Engineer: The target is 30S ribosomal protein S16.

Target sequence: MVVRLRLQRFGRKALPFYRIVAANARTPRDGKCLEYLGNYNPVPHKITGEKEVQLNADRIRYWLAVGAQPSDRVAWLLAKAGIMPSRPSMLKTRKPKKEAED

Starting binder sequence: DLEKNVRIVKAFSKAVFGVDVDGMYDIFKELVAKAELYPDEPYVPASKTVEQDGKTYRFEYIYDHGNSWIKIVERN

Structure prediction before any mutation:
């Protein structure tokens, strides 16, 4: 069984809310997860104007230690933290829209 | 290991807030010490607020049913 650390997106189309979870790699992205690991809200709250991040970093480190495979976005963040080595992110290297030159 | 945990939280918070917030390790070290006053309680929030670059950052350490949570809230 392969465990993944991944981001689940919730909320409305223009008001996203993200959860970080540990989940079985064979489970659909929005399916049952093994553990809730945190959340972040990059859109300021309509009334308070607040952005937030909340994490159970101890459990994130635990899952990594037992071999969990982070998704590209989570892996990129963990590399920034110095917790794991950097790796190429295919999601970050999207080709720009080209004019029809070819 | 609080240092490693703070490094993780710092990276995630930078992705959300767009800036590095100074002094996180010392802030959370203080908050963890406060929370250890109630090691067996189901909920003991400890918090501290700082200002940086015209914004406020509220740091919370939350111990709940054997889980320790680090939370940061940015307010303009």

Analyst: Every structure and binding outcome here is a computed prediction, with no measurement behind it.

Engineer: The first variant changes the binder from I to V at position 8, F to M at 12 and I to V at 72. In its first helix, I8 touches target A57, R61, L78 and I83, and F12 touches target I20, L55 and L77. In its third strand, I72 pairs backbones with target V53. Does the variant show enhanced predicted affinity?

Analyst: No, greatly diminished. The pairing survives, but V8 reaches only target A81 and I83, and M12 trades target I20 for Y40 and V53. Smaller side chains probably fill this hydrophobic surface poorly. The start remains the working design.

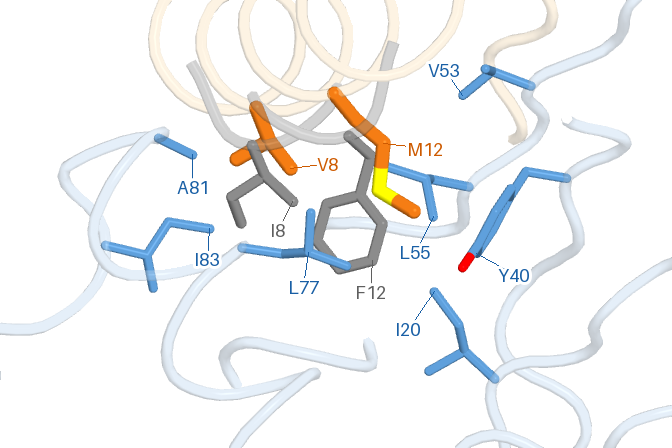
I to V at 8 and F to M at 12 near target I20, L55 and I83, with old side chains gray, new ones orange and target residues blue. Only one of the repeated predictions is pictured each time, with dashes for its possible hydrogen bonds; the description keeps to bonds found in a majority of the models.

Engineer: Binder N5 hydrogen-bonds to target D58 and R61, and R58, in the binder's second strand, salt-bridges target E50. Is predicted binding better after N to D at position 5 and R to E at 58, or not?

Analyst: Not better; about unchanged. D5 gains a salt bridge to target R61 but sits near the target's negative D58, and E58 makes no lasting contact. Gains and losses may cancel.

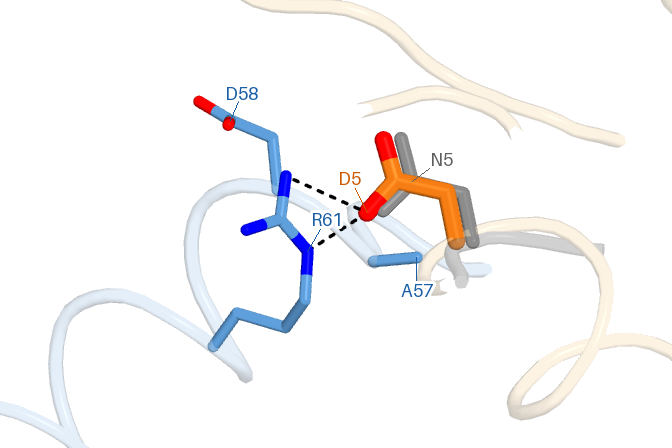
N to D at 5, beside target A57, D58 and R61.

Engineer: At those same helix sites, is modelled binding diminished by N to Q at position 5 and F to H at 12?

Analyst: Yes, sharply, and no reliable bound arrangement emerges. Polar histidine plausibly suits the hydrophobic patch around target L55 badly, though its effect isn't isolated.

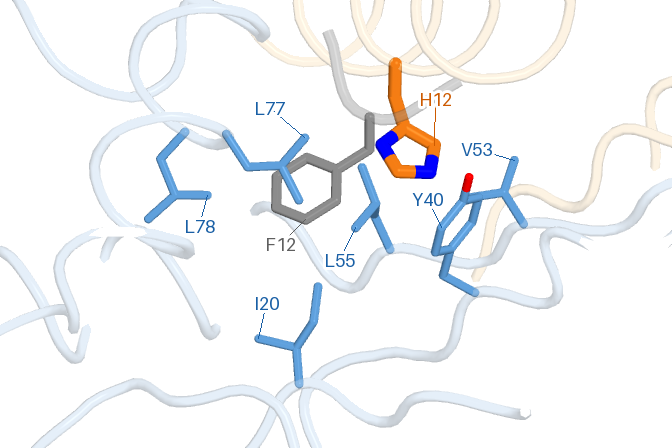
F to H at 12, among target I20, L55 and L77.

Engineer: Is the binder improved by F to I at position 12, A to Y at 15 and I to M at 70? Its helix residue A15 only grazes target R73 and L77, while I70 pairs backbones with target L55.

Analyst: It appears so in the predictions, and this becomes the working design. Y15 lies against target Y40, W76 and L77 and hydrogen-bonds to target R73. I12 loses target I20, and M70 keeps the pairing. The tyrosine probably helps by covering unused surface, though three substitutions share the result.

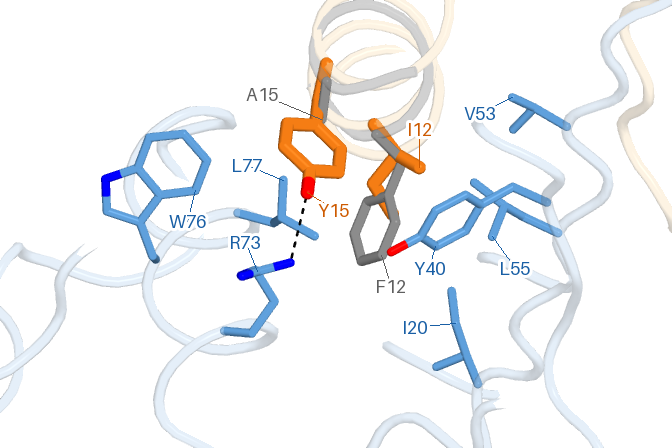
F to I at 12 and A to Y at 15, near target Y40, R73, W76 and L77.

Engineer: Next come Y to M at position 15, K to R at 71 and I to R at 72. Binder K71 touches target Q54 and salt-bridges target E52. Is predicted affinity enhanced over the working design?

Analyst: No, greatly diminished, with no dependable placement of the binder. Losing the ring or putting a charge near target V53 could be responsible.

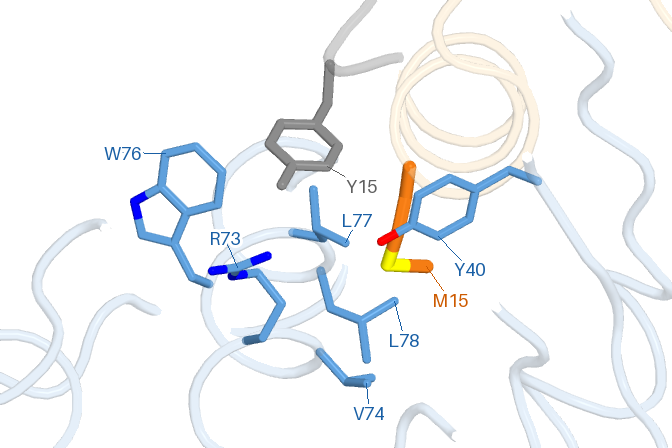
Y to M at 15, overlaid on the earlier pose near target Y40, R73 and W76.

Engineer: Binder V16 touches target Y40 and V53, and both it and strand residue E74 make backbone hydrogen bonds with target K51. Is computed binding better after I to V at position 8, V to I at 16 and E to D at 74?

Analyst: No, it's worse. D74 adds a salt bridge to target K51, but I16 shifts toward target L7 and L77, and Y15 loses its hold on target Y40, R73 and L77. Extra bulk at 16 may displace the tyrosine.

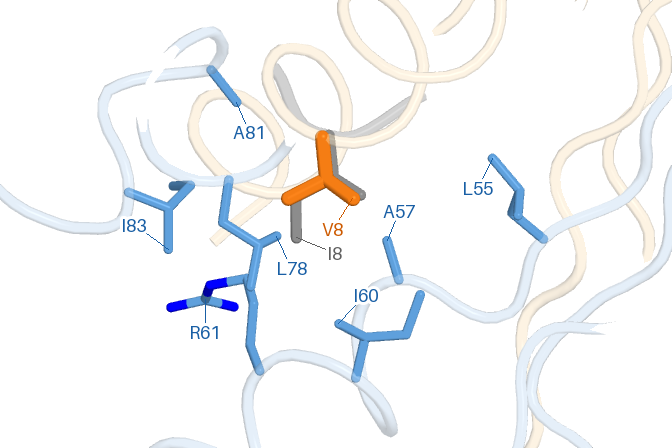
I to V at 8, among target A57, R61, L78 and I83.

Engineer: Is predicted binding diminished by M to L at position 70 and E to Q at 74, both backbone-pairing sites?

Analyst: No, it is essentially undiminished. Both pairings persist, probably because main-chain bonds need no particular side chain. The working design stays.

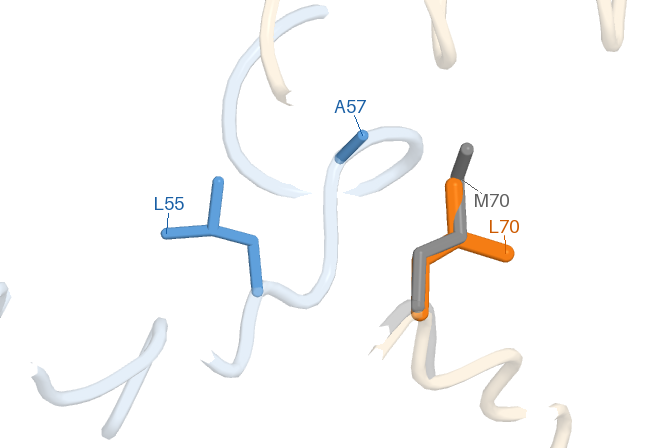
M to L at 70, beside target L55 and A57.

Engineer: Binder I12 touches target L55 and L77, and strand residue N67 hydrogen-bonds to target N56. Is the binder improved by I to F at position 12 and N to Q at 67?

Analyst: It appears so; predicted binding strengthens, and both substitutions join the working design. F12 regains target I20, Q67 keeps the hydrogen bond, and Y15 now also rests against target R73. Fuller hydrophobic packing by the phenyl ring is the likelier cause.

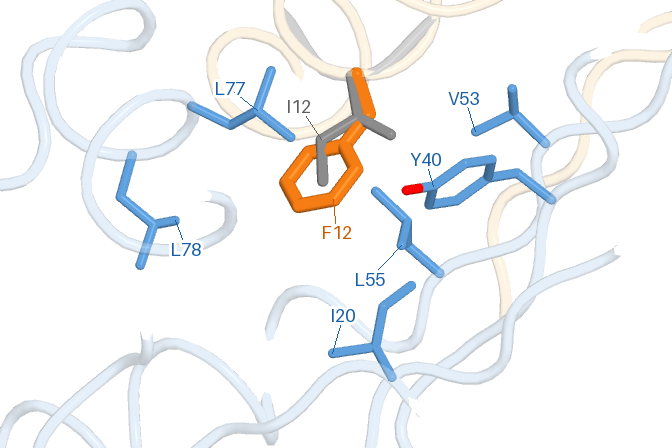
I to F at 12, among target I20, L55 and L77.

Engineer: Does Y to E at position 15, with M to Q at 70, enhance predicted affinity? The binder's tyrosine currently touches target Y40, R73, W76 and L77.

Analyst: No, it is diminished. E15 salt-bridges target R73 but gives up target Y40 and W76, while Q70 stays paired. A charge pair seems a poor replacement for aromatic packing.

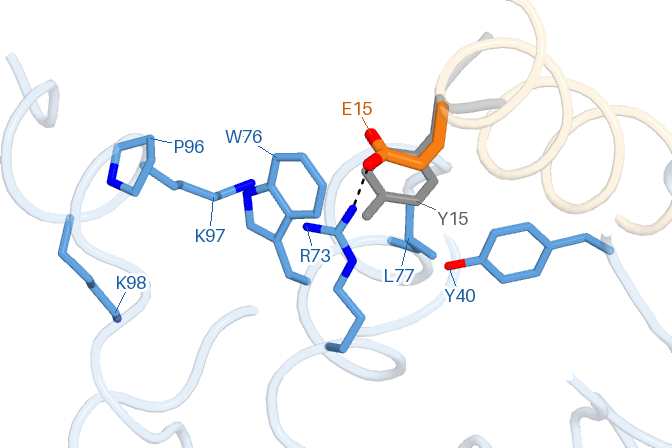
Y to E at 15, near target Y40, R73 and W76.

Engineer: Binder V9, in the helix, touches target L55, and K71 touches target E52 and Q54. Is modelled binding better after V to I at position 9 and K to R at 71, or not?

Analyst: Not better; much the same, so neither is kept. I9 adds target V53, and R71 preserves the salt bridge. Both retain the old chemistry, which may explain the tolerance.

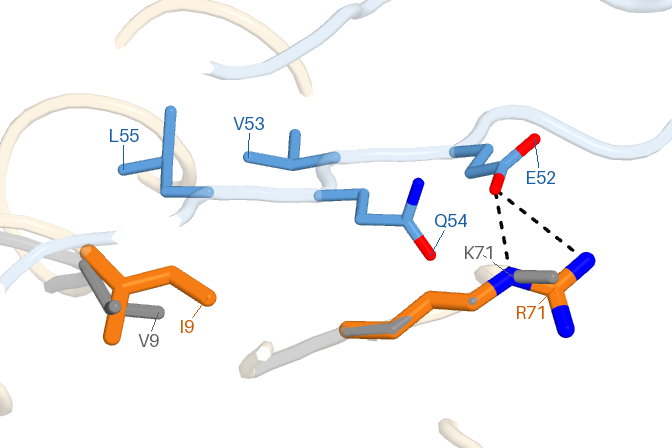
K to R at 71 and V to I at 9, along target E52 through L55.

Engineer: On the binder's strand, W69 spans target Y36, L37, Q54, L55 and N56, and V73 touches target E50 and E52. Is predicted binding diminished with V to Q at position 16, W to L at 69 and V to Y at 73?

Analyst: Yes, severely, and the complex is too uncertain to read contacts from. Leucine probably cannot cover what tryptophan does, but either other substitution could contribute.

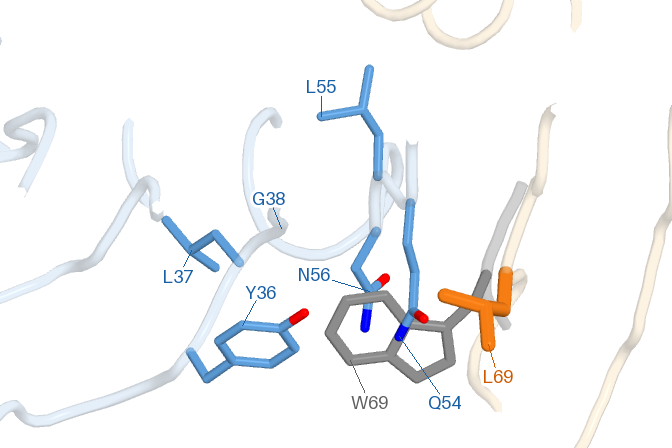
W to L at 69, near target Y36, L37 and Q54.

Engineer: Is the binder improved by Y to K at position 15 and F to W at 17? Its helix residue F17 rests against target K51 and V53.

Analyst: It appears not; predicted binding worsens. W17 keeps those neighbors, but K15 packs only against target L77 and sits near the target's positive R73. Lost packing and repulsion are both plausible causes.

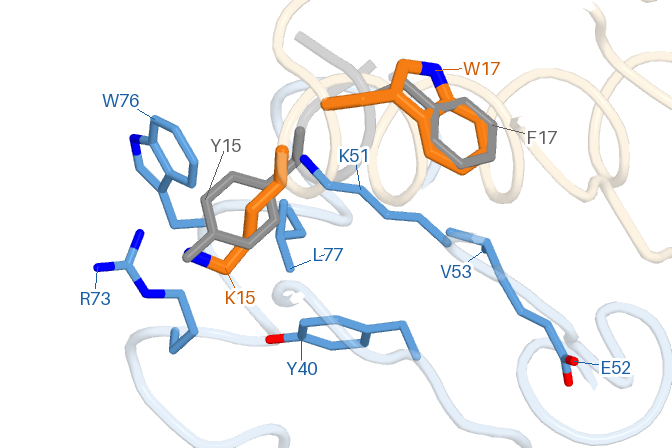
Y to K at 15 and F to W at 17, near target K51, V53, R73 and L77.

Engineer: Take Y to A at position 15, Q to N at 67 and M to L at 70, where binder Q67 bonds to target N56. Is computed affinity enhanced?

Analyst: No, diminished. N67 and L70 keep their hydrogen bonds, while A15 scarcely reaches the target. Since leucine at 70 is tolerated in an earlier variant, the missing ring is the main suspect.

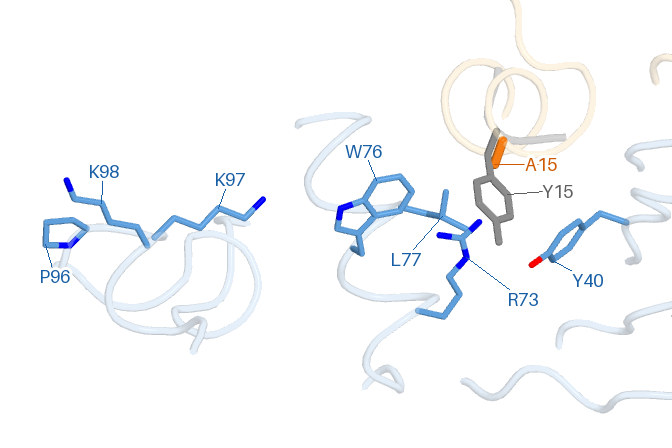
Y to A at 15, near target Y40, R73, W76 and L77.

Engineer: Binder R7, in the helix, touches target A81, and R75, on the strand, touches target E50. Is predicted binding better after R to M at position 7, V to A at 16 and R to E at 75?

Analyst: No, it's worse. M7 adds target G82, but A16 loses target V53 and K51 while picking up P42, and E75 puts a negative charge beside target E50. Poorer packing, repulsion or both may be at work.

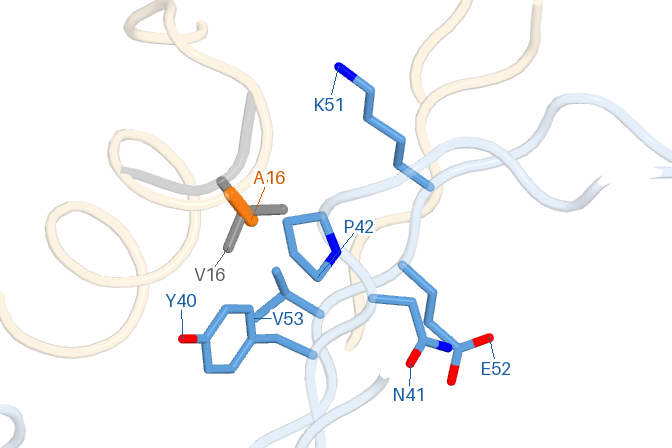
V to A at 16, near target Y40, P42 and V53.

Engineer: Is modelled binding diminished by Q to E at position 67 and E to Q at 74, which bond to target N56 and K51 respectively?

Analyst: No, it is about level, and the working design stands. Q74 stays paired. E67 loses its hydrogen bond and lies near target E35, suggesting that bond matters little.

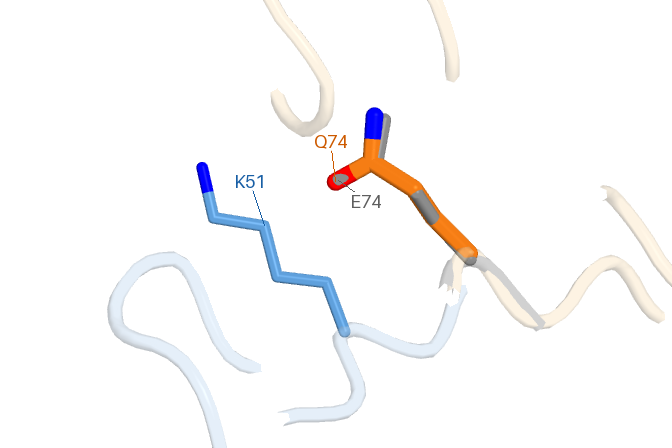
E to Q at 74, beside target K51.

Engineer: Is the binder improved by Y to D at position 15, replacing the ring against target W76, and M to F at 70, opposite target L55?

Analyst: It appears not; computed binding weakens. D15 bonds to target Y40 and R73 but loses W76. F70 adds target A57, while binder K71 loses its salt bridge. Again, polar bonds seem not to make up for the ring, although F70 may share the blame.

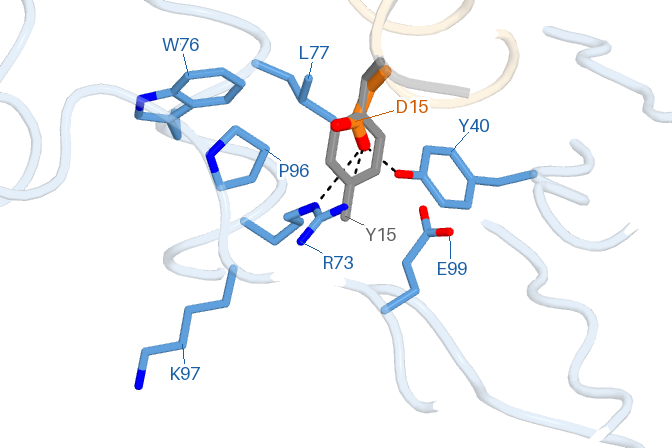
Y to D at 15, near target Y40, R73 and W76.

Engineer: In the binder's helix, K4 touches target I83 and the like-charged R61, and S13 just brushes target V53. Do K to L at position 4, S to A at 13 and E to Q at 74 enhance predicted affinity?

Analyst: No, it is comparable, so none is kept. L4 removes the repulsion but loses target I83, possibly an even trade. Contacts at the other two sites don't change.

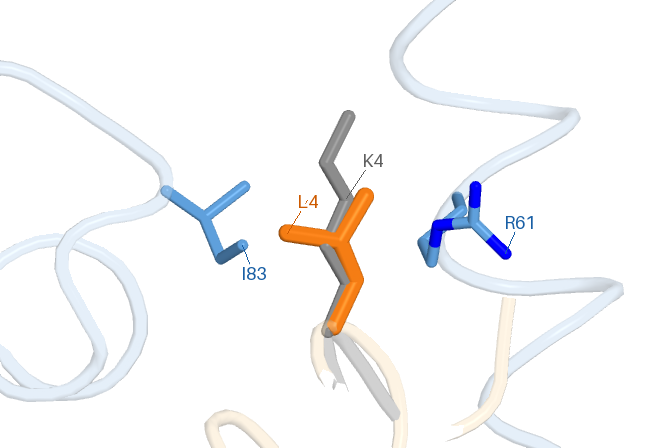
K to L at 4, beside target R61 and I83.

Engineer: Binder F12 sits against target I20, L55 and L77, and K71 salt-bridges target E52. Is predicted binding better after F to Y at position 12, K to A at 71 and E to K at 74, or not?

Analyst: It's far worse, with no trustworthy bound structure. A buried hydroxyl, a lost salt bridge and positive charge near target K51 are all possible causes.

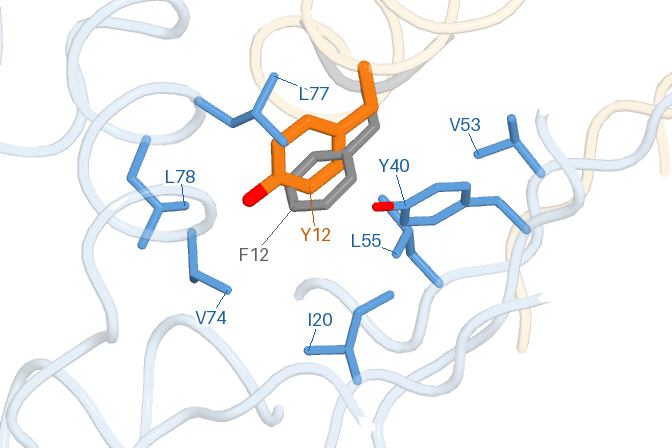
F to Y at 12, overlaid on the earlier pose among target I20, L55 and L77.

Engineer: The binder's loop residue D1 hardly meets target D58 and R61. Is modelled binding diminished with D to F at position 1, E to R at 74 and R to K at 75?

Analyst: Yes, diminished. F1 stays peripheral and K75 still touches target E50. R74 keeps its backbone pairing but brings positive charge against target K51, the likeliest cost.

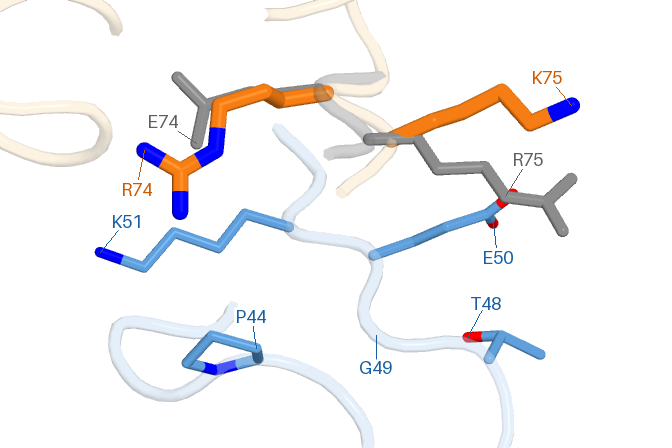
E to R at 74 and R to K at 75, near target E50 and K51.

Engineer: Which design comes out best overall?

Analyst: The working design, carrying A to Y at position 15, N to Q at 67 and I to M at 70, with F12 restored. It is predicted to bind far better than the start, through a confidently modelled interface.

Final sequence: DLEKNVRIVKAFSKYVFGVDVDGMYDIFKELVAKAELYPDEPYVPASKTVEQDGKTYRFEYIYDHGQSWMKIVERN

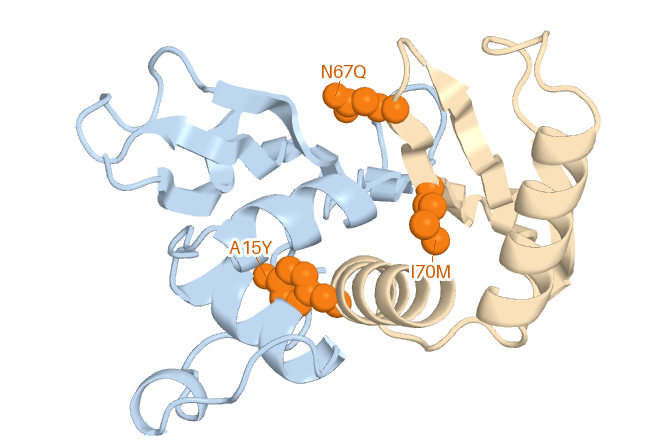
The final complex, with the target pale blue, the binder pale orange and side chains that differ from the start as orange spheres.

Engineer: What does this target want from a binder?

Analyst: The predictions favor a hydrophobic helix face beside a strand that pairs with the backbone of target K51, V53 and L55. On the helix, they favor isoleucine at 8, phenylalanine at 12 against target I20, L55 and L77, tyrosine at 15 against target Y40, R73 and W76, and valine at 16. On the strand, they favor keeping tryptophan at 69, isoleucine at 72, and lysine or arginine at 71 opposite target E52. Binder positions 4, 9, 67 and 70 allow some variation.

They disfavor smaller side chains at 8, polar groups at 12, losing the ring at 15, positive charge at 74 near target K51 and possibly negative charge at 75 near target E50. Because every variant combines substitutions, each of these preferences remains an inference.